# Shaping a minibinder against HisA

The target is 1-(5-phosphoribosyl)-5-[(5-phosphoribosylamino)methylideneamino] imidazole-4-carboxamide isomerase, or HisA, an enzyme of histidine biosynthesis. The site spans several strands and the loops and helices around them, mixing nonpolar side chains, glycines and charged groups.

Target sequence: MIIPALDLIDGTVVRLHQGDYGKQRDYGNDPLPRLQDYAAQGAEVLHLVDLTGAKDPAKRQIPLIKTLVAGVNVPVQVGGGVRSEEDVAALLEAGVARVVVGSTAVKSQDMVKGWFERFGADALVLALDVRIDEQGNKQVAVSGWQENSGVSLEQLVETYLPVGLKHVLCTDISRDGTLAGSNVSLYEEVCARYPQVAFQSSGGIGDIDDVAALRGTGVRGVIVGRALLEGKFTVKEAIACWQNA

The starting binder has 63 residues in three helices: GLQGKIKYIEYVLLRNLSNYALTKKEVKQIEQTAKELAIESEGDVSEREIMAFYEKKMKEYNQ

Co-folded model of the target and the binder:
């Protein structure tokens, strides 16, 4: 499925355009109508990132998120600096369907496994940033890309399988990433190895051909953000492409 | 302007780092990195250039 994404800061949609730094608000910065349009075009899940909350958890945009979730009739998954059981509980109470958990799932594994027991596996998405070295090893990054965890993607996935791990958002953050085939190869491999896990791809979608390249990998979701905001293609077009229509 | 460029670079950094439970120190390092790159670079900077500069600066900060 195609999963349209918005990044939110200070109550507005982030649109990143180098040449027009001051025009961020001119591109329809109200998130609710945009999310409603994405759902109307056929999106079955929406992805939100709270950049205000990622920067400062005390300023997490809970009232905004509650309004956005109430204004759409599809599940919404939300990430941004999730670090505590209270963060997860607050987002779920706001009506979020899935809470996206990144580095905390790597650095505090026993605590996060407790969240699987309390909230259920369907309510959690592990977001894992992977560096692929020259030998093909999938190193999970921590500390804001500053260091490797010493834990491979496979080790991390396998330690969460006993608590019912279902959703993984996997991003290849390699600076020296191989030609276009390396991201496809990653998803083909992990989807084949862990068929019980619903993998989501993130990053690298700049045009419709990038969506097409992920067909047949086994990924259950393709996160698309910037390309939709820039009008490279529509949600309806991405869904048609994904279905090979 | 310069302030708009700083904000753009900060947003790129935050978006790529949004999955992390960032400490107050790490947030300040992100903010400082965005200011430094905005001042040192001429014209537009790509996301790849932004993330490469961030990794370089983090190695310097953590020596």
């Amino acid at each position: 499925m195609i999963i349209p994404a918005l990044d939110l800061i200070d109550g507005t949609v982030v649109r990143l355009h180098q040449g027009d730094y001051g025009k961020q608000r001119d591109y329809g910065n109200d998130p609710l109508p945009r999310l409603q349009d994405y759902a109307a075009q056929g999106a079955e899940v929406l992805h939100l990132v709270d950049l205000t909350g990622a920067k400062d958890p005390a300023k997490r945009q809970i009232p905004l998120i509650k309004t956005l979730v109430a204004g759409v009739n599809v599940p919404v998954q939300v990430g941004g600096g999730v670090r505590s059981e209270e963060d997860v509980a607050a987002l779920l109470e706001a009506g979020v369907a899935r809470v996206v958990v990144g580095s905390t799932a790597v650095k505090s594994q026993d605590m996060v496994k407790g969240w699987f027991e309390r909230f259920g596996a369907d309510a959690l998405v592990l977001a894992l940033d992977v560096r692929i070295d020259e030998q093909g090893n999938k190193q999970v990054a921590v500390s804001g890309w500053q260091e490797n965890s010493g834990v491979s993607l496979e080790q991390l996935v396998e330690t969460y399988l006993p608590v019912g791990l279902k959703h993984v958002l996997c991003t290849d953050i390699s600076r020296d990433g191989t030609l276009a085939g390396s991201n496809v190869s990653l998803y083909e491999e992990v989807c084949a190895r862990y068929p019980q896990v619903a993998f989501q791809s993130s990053g690298g979608i700049g045009d419709i051909d990038d969506v097409a390249a992920l067909r047949g990998t086994g990924v259950r979701g393709v996160i698309v953000g910037r390309a939709l905001l820039e009008g490279k293609f529509t949600v309806k077009e991405a869904i048609a492409c994904w279905q090979n229509a | 302007g310069l302030q708009g460029k700083i904000k753009y670079i900060e947003y790129v950094l935050l978006r790529n780092l949004s999955n992390y439970a960032l400490t107050k120190k790490e947030v300040k390092q992100i903010e400082q990195t965005a200011k430094e790159l905005a001042i040192e670079s001429e014209g537009d900077v790509s996301e790849r250039e932004i993330m490469a500069f961030y990794e370089k600066k983090m190695k310097e900060y953590n020596q």

Every structure and binding outcome here comes from computational prediction, and none is measured. Each design is made from, and compared with, the best one so far, called the template.

## 1. R48K

Q: Binder R48, on helix 3, only grazes target R175. What happens when R48K swaps one positive side chain for another?

A: The design comes out far behind in the prediction, and the starting sequence remains the template. The binder can no longer be placed with confidence. Such a faint contact does not explain so large a drop.

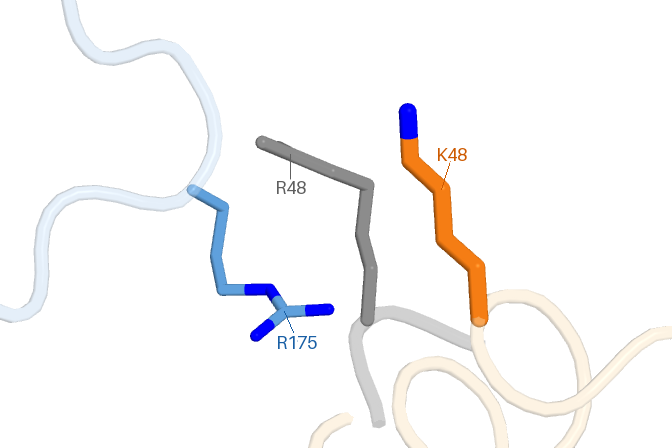
R48K laid onto the template's pose near target R175, with the old side chain in gray, the new one in orange and the target in blue. In every panel, a dashed line is a polar contact in that particular model; a bond that most other predictions lack is treated as absent in the text.

## 2. E47D + E55L

Q: On helix 3, E47 forms a salt bridge with target R226, while E55 pairs with target R131 and rests against target W145. How does E47D + E55L fare?

A: It scores above the start and becomes the template. D47 keeps its salt bridge. L55 gives up the charge pair but lies against target W145 and Q146, and binder N16 gains packing and a backbone hydrogen bond with that tryptophan. Leucine may suit the broad aromatic surface better than glutamate, though the credit cannot be divided between the changes.

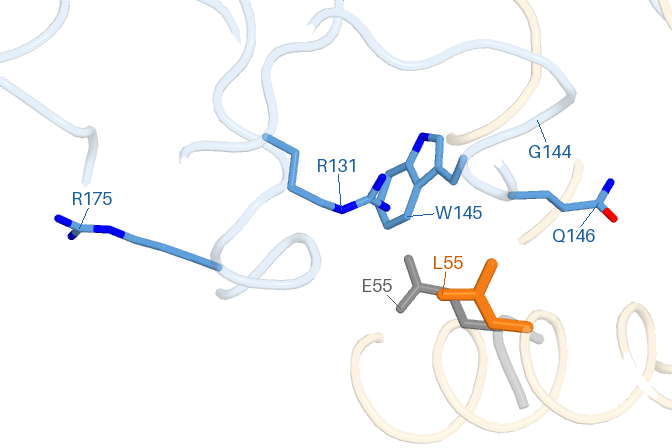
E55L beside target R131, W145 and Q146.

## 3. Y20K

Q: Y20, in the loop after helix 1, nestles among target S103, D129, V142, G144 and W145, hydrogen bonding to the aspartate. What does Y20K do?

A: It scores far below the template. K20 touches target S103, V142 and S143, but sits near positive target K107 instead of pairing with target D129. Binder Y54 also loses its hydrogen bond to target G144. Lost ring packing and charge repulsion probably both contribute: a nearby acid does not guarantee lysine a salt bridge.

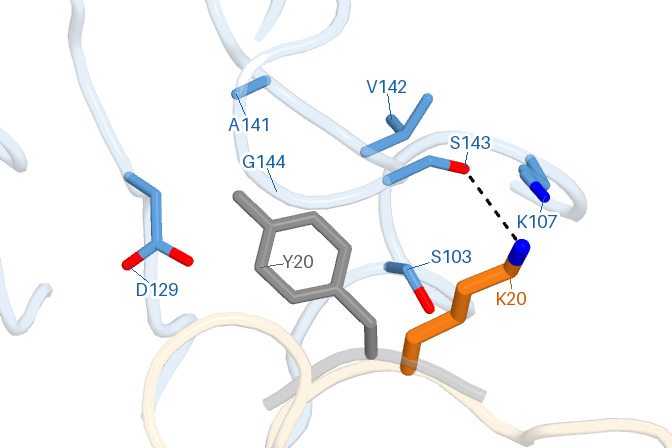
Y20K among target S103, K107, D129 and V142.

## 4. S18A

Q: S18 ends helix 1 and hydrogen bonds to target G81, backbone to backbone. Does removing its hydroxyl with S18A matter?

A: The prediction puts the two about level, so the template keeps serine. A18 makes the same bond, as expected when only backbone atoms are involved. Binder Y8 gains a hydrogen bond to target R226 without evident benefit.

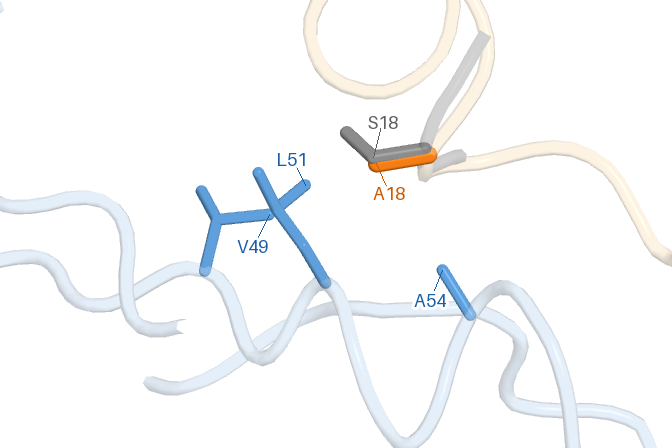
S18A near target V49, L51 and A54.

## 5. G4R + Y8K + L22E

Q: On helix 1, G4 brushes target Y21, and Y8 lies across target L16, H17, Q18 and Y21. Loop residue L22 has a backbone hydrogen bond with target R83. Where does G4R + Y8K + L22E land?

A: Far behind the template in the prediction. R4 finds no lasting partner, and K8 retains only target L16. E22 adds hydrogen bonds to target S103 and T104, but binder Y20 loses its bond to target D129. Removing the Y8 ring is a plausible cost, though it is not tested alone.

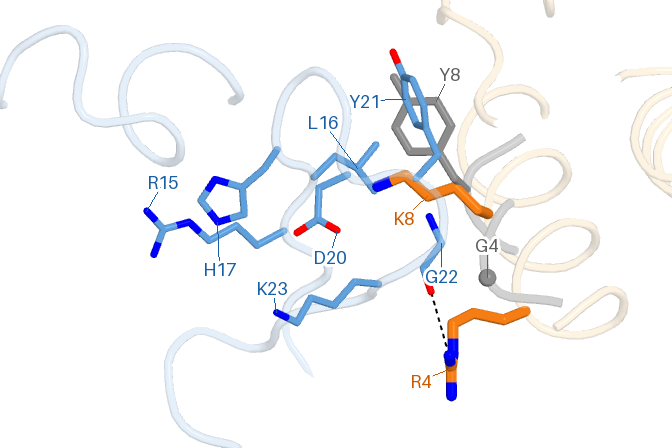
Y8K and G4R near target L16, H17 and Y21.

## 6. N19F + A21D + T33I

Q: Loop residues N19 and A21 touch target A127 and R83, respectively, and each has a backbone hydrogen bond with target S103. T33, on helix 2, has no stable target contact. What comes of N19F + A21D + T33I?

A: This design comes out ahead in the prediction, and all three changes enter the template. The backbone bonds survive, and F19 reaches target V49, G79, G80, V100 and A127. D21 adds a hydrogen bond to target T104, while I33 stays off the interface. Filling a largely nonpolar pocket and adding a polar bond beside it could both help.

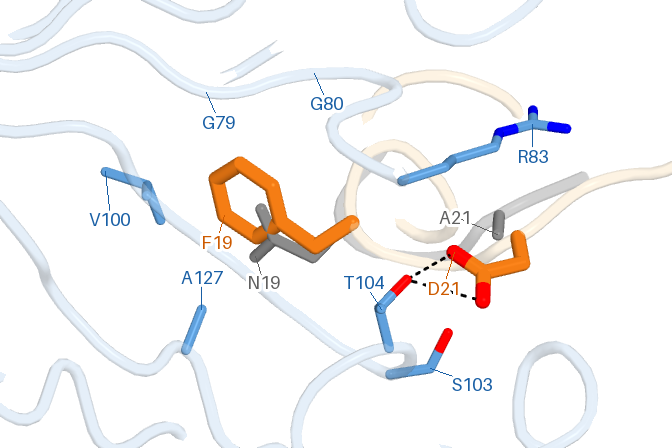
N19F and A21D with target G79, G80, R83, V100, T104 and A127.

## 7. L14I + S18W + D21T

Q: L14, on helix 1, leans on target L51 and K55. S18 bonds to target G81, and D21 meets target R83, S103 and T104. How does L14I + S18W + D21T compare?

A: It scores far below the template. I14 keeps its neighbors, but T21 loses the bond to target T104. W18 abandons its backbone bond and presses against target H47, V49, G79 and V100, while binder F19 loses target V49, G79 and G80. The two large rings appear to compete for one pocket.

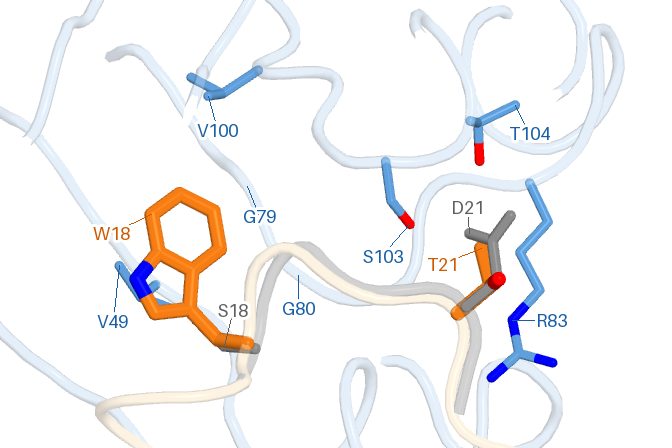
S18W and D21T with target V49, G79, R83, V100 and T104.

## 8. E10K + R15S + D21K

Q: On helix 1, E10 forms a salt bridge with target K55, and R15 touches target D7 and L16 near the like-charged target R226. D21 rests against target R83. What follows from E10K + R15S + D21K?

A: The design falls far behind in the prediction, with no reliable placement on the target. New contacts cannot be read, but both lysines replace acids beside positive target residues, so repulsion is a reasonable suspect.

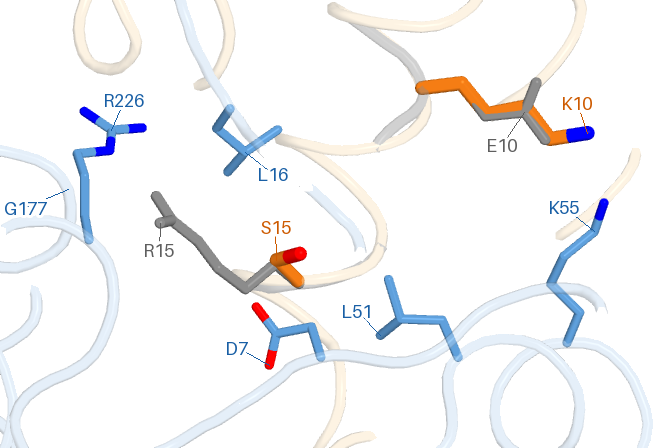
R15S and E10K overlaid on the template's pose, near target D7, L16, K55 and R226.

## 9. L17I + F19A

Q: L17, late in helix 1, contacts target G144 and W145, while F19 fills the pocket around target V49 and V100. What is the effect of L17I + F19A?

A: It scores far below the template. I17 keeps the same partners, but A19 merely skims target L51 and A54. The binder shifts, losing hydrogen bonds to target G81, S103 and D129. This suggests the F19 ring anchors the loop, although L17I may share the blame.

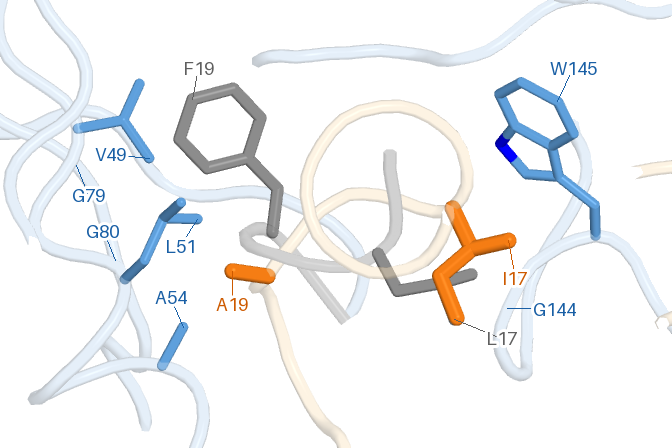
F19A and L17I with target V49, L51, A54, G144 and W145.

## 10. S18A

Q: S18 still bonds to the backbone of target G81, but its neighbor in the binder is now F19. How does S18A fare in this setting?

A: It comes out ahead in the prediction and joins the template. The backbone bond is unchanged, so the contacts offer no explanation. Perhaps a small nonpolar residue fits better once phenylalanine occupies the pocket. The same change makes little difference in design 4, so its value depends on the surrounding sequence.

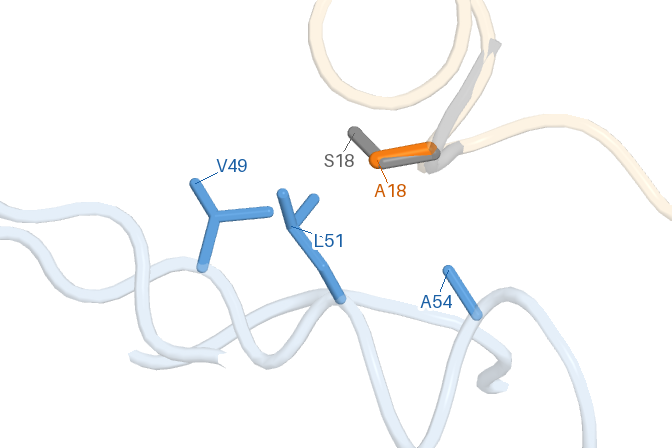
S18A beside target V49, L51 and A54.

## 11. R15M + N16T + L17K

Q: R15 touches target D7 and L16, N16 has packing and a backbone bond with target W145, and L17 lies against target G144 and W145. What about R15M + N16T + L17K?

A: The prediction places it far behind. M15 adds target L51, but T16 loses the backbone bond and K17 hardly reaches the target loop. Binder Y11 and V12 also let go of target L16. A weaker fit around target W145 may be unsettling helix 1.

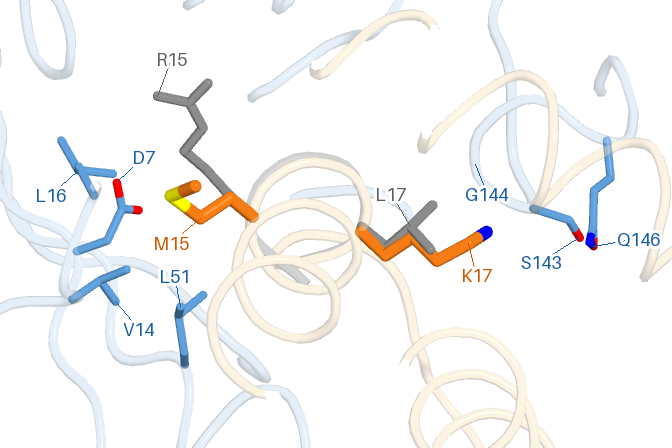
R15M and L17K near target D7, L16, L51, G144 and Q146.

## 12. K5I + D21E

Q: K5, early in helix 1, rests on target Y21, and D21 hydrogen bonds with target S103 and T104. Does K5I + D21E move the prediction?

A: Hardly: it scores about even, and the template stays. E21 preserves those bonds, suggesting that either acid can serve here. I5 has no persistent contact. Elsewhere, binder E10 loses its salt bridge while binder Y8 and Y11 gain hydrogen bonds, so gains and losses may cancel.

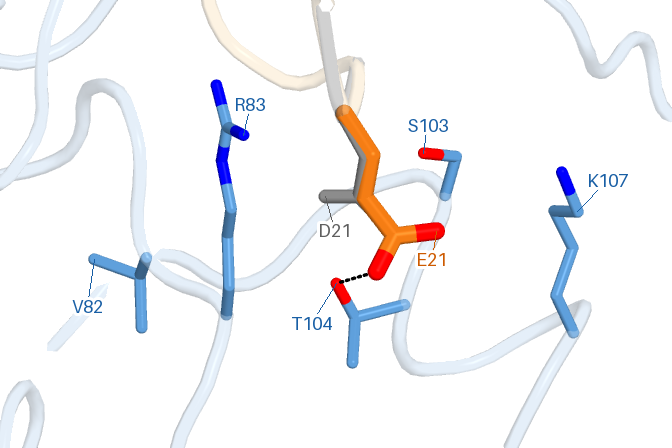
D21E beside target R83, S103 and T104.

## 13. R15L + F19H

Q: R15 lies against target D7 and L16, close to target R226, and F19 reaches target G79 and G80 within its pocket. How does R15L + F19H turn out?

A: It scores below the template. L15 removes the like-charge pairing and adds target L51. H19 keeps target V49, V100 and A127 but loses the glycines. The smaller, more polar ring probably fills the pocket less well, though losing arginine could also carry a cost.

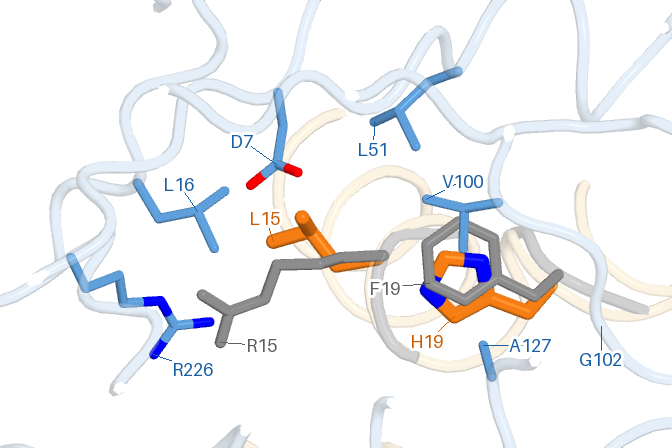
F19H and R15L with target D7, L16, L51, V100, A127 and R226.

## 14. L17I + F19Y + Y20E

Q: L17 touches target G144 and W145, F19 sits against target V49 and V100, and Y20 bonds to target D129. What does L17I + F19Y + Y20E bring?

A: It comes out behind in the prediction. I17 holds its contacts, and Y19 stays in the pocket, hydrogen bonding to target H47. E20 bonds to the backbone of target S143 and G144 but brings negative charge near target D129. As in design 3, trading the Y20 ring for a charge is a likely cost, though here it is not isolated.

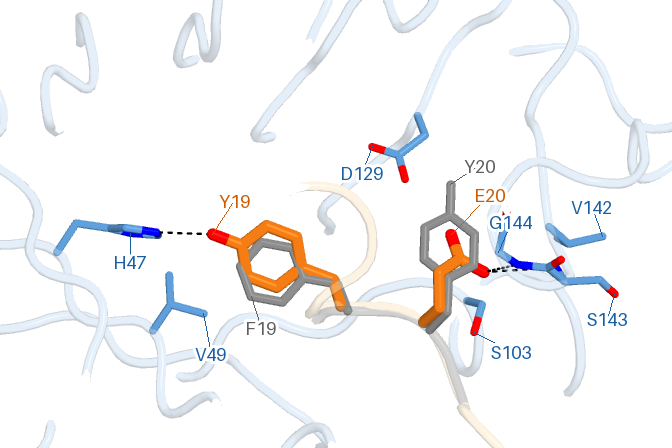
F19Y and Y20E with target H47, V49, D129, S143 and G144.

## 15. Y11F + A18L + L55F

Q: Y11, on helix 1, covers target I9, V14 and L16. A18 bonds to target G81, and L55 meets target W145 and Q146. Where does Y11F + A18L + L55F stand?

A: It scores far below the template and yields no trustworthy pose. Leucine at binder position 18 may crowd F19, as tryptophan seems to in design 7, but any of the changes could be responsible.

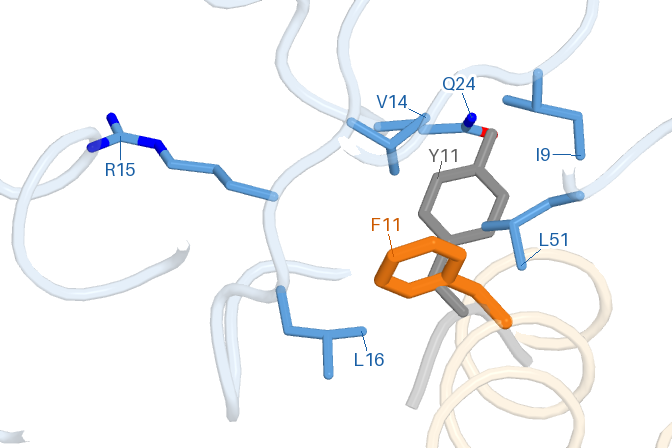
Y11F near target I9, V14 and L16.

## 16. Y11L

Q: Y11 sits on the nonpolar patch of target I9, V14 and L16. What happens with Y11L alone?

A: The result is roughly a tie, and tyrosine stays in the template. L11 covers the same patch, although binder L14 loses touch with target L51. Nonpolar packing seems to matter more here than an aromatic ring or a hydroxyl.

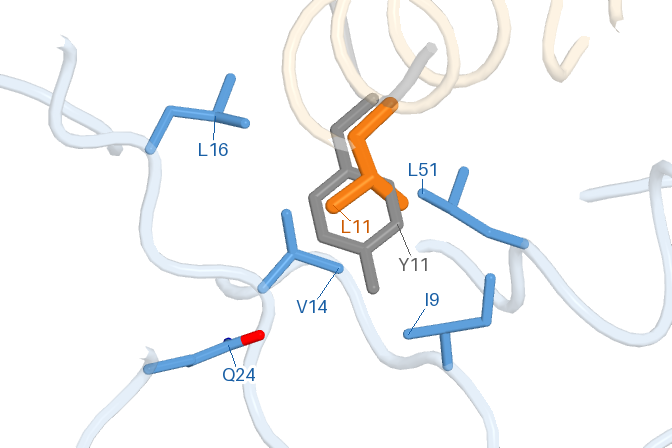
Y11L with target I9, V14, L16 and L51.

## 17. A18S + D21P

Q: A18 bonds to target G81, while D21 touches target R83 and bonds with target S103 and T104. How does A18S + D21P do?

A: It lands far behind in the prediction. S18 keeps its backbone bond, but P21 retains only the packing on target R83, and contacts along helix 1 rearrange. Proline lacks both a backbone NH and a polar side chain, which likely explains its missing hydrogen bonds. Undoing design 10 probably adds to the loss.

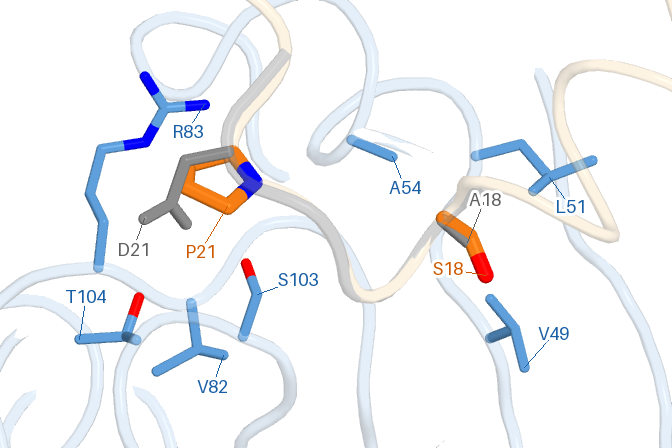
A18S and D21P near target V49, L51, R83, S103 and T104.

## 18. Y11D + D44N + S46V

Q: Y11 contacts target I9, V14 and L16. In the loop before helix 3, D44 bonds to the backbone of target G19 and touches target Y21, while S46 brushes target Q18. What results from Y11D + D44N + S46V?

A: The design scores far below the template, and its position on the target is uncertain. Burying aspartate against a nonpolar patch is a plausible cause, though the loop changes cannot be ruled out.

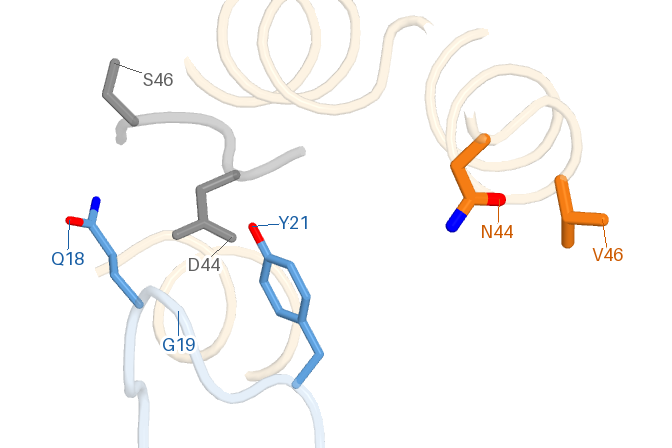
D44N and S46V superimposed on the template's pose, beside target Q18, G19 and Y21.

## What this target wants from a binder

Design 10 is the best overall, carrying S18A + N19F + A21D + T33I + E47D + E55L. It comes out far ahead of the start, with a confidently predicted interface.

Final sequence: GLQGKIKYIEYVLLRNLAFYDLTKKEVKQIEQIAKELAIESEGDVSDREIMAFYLKKMKEYNQ

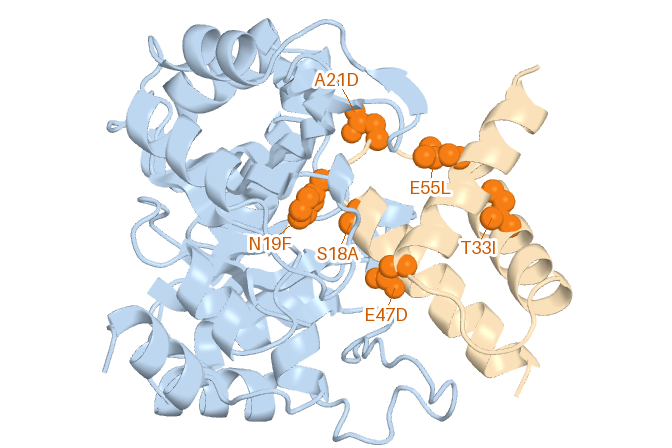
The final complex, with the target in pale blue, the binder in pale orange and side chains that differ from the start as orange spheres.

The predictions favor a close fit at binder positions 18 to 21. That means a small alanine at 18, phenylalanine at 19 in the pocket of target V49, V100 and A127, tyrosine at 20 bonding to target D129, and an acid at 21 reaching target T104. Backbone hydrogen bonds with target G81, R83 and S103 run alongside this stretch.

On either side, they favor nonpolar packing. Binder Y8 and a tyrosine or leucine at 11 cover the surface around target L16, while binder L17 and L55 flank target W145. Binder acids E10 and E31 pair with target K55, and D47 with target R226.

The designs that score lower suggest avoiding bulk at binder position 18, a smaller residue at 19, a charge at 11, 17 or 20, proline at 21, and lysines facing positive target residues. Most of these warnings come from combined changes and remain inferences. The predictions also favor keeping binder R48, although its contacts do not reveal why.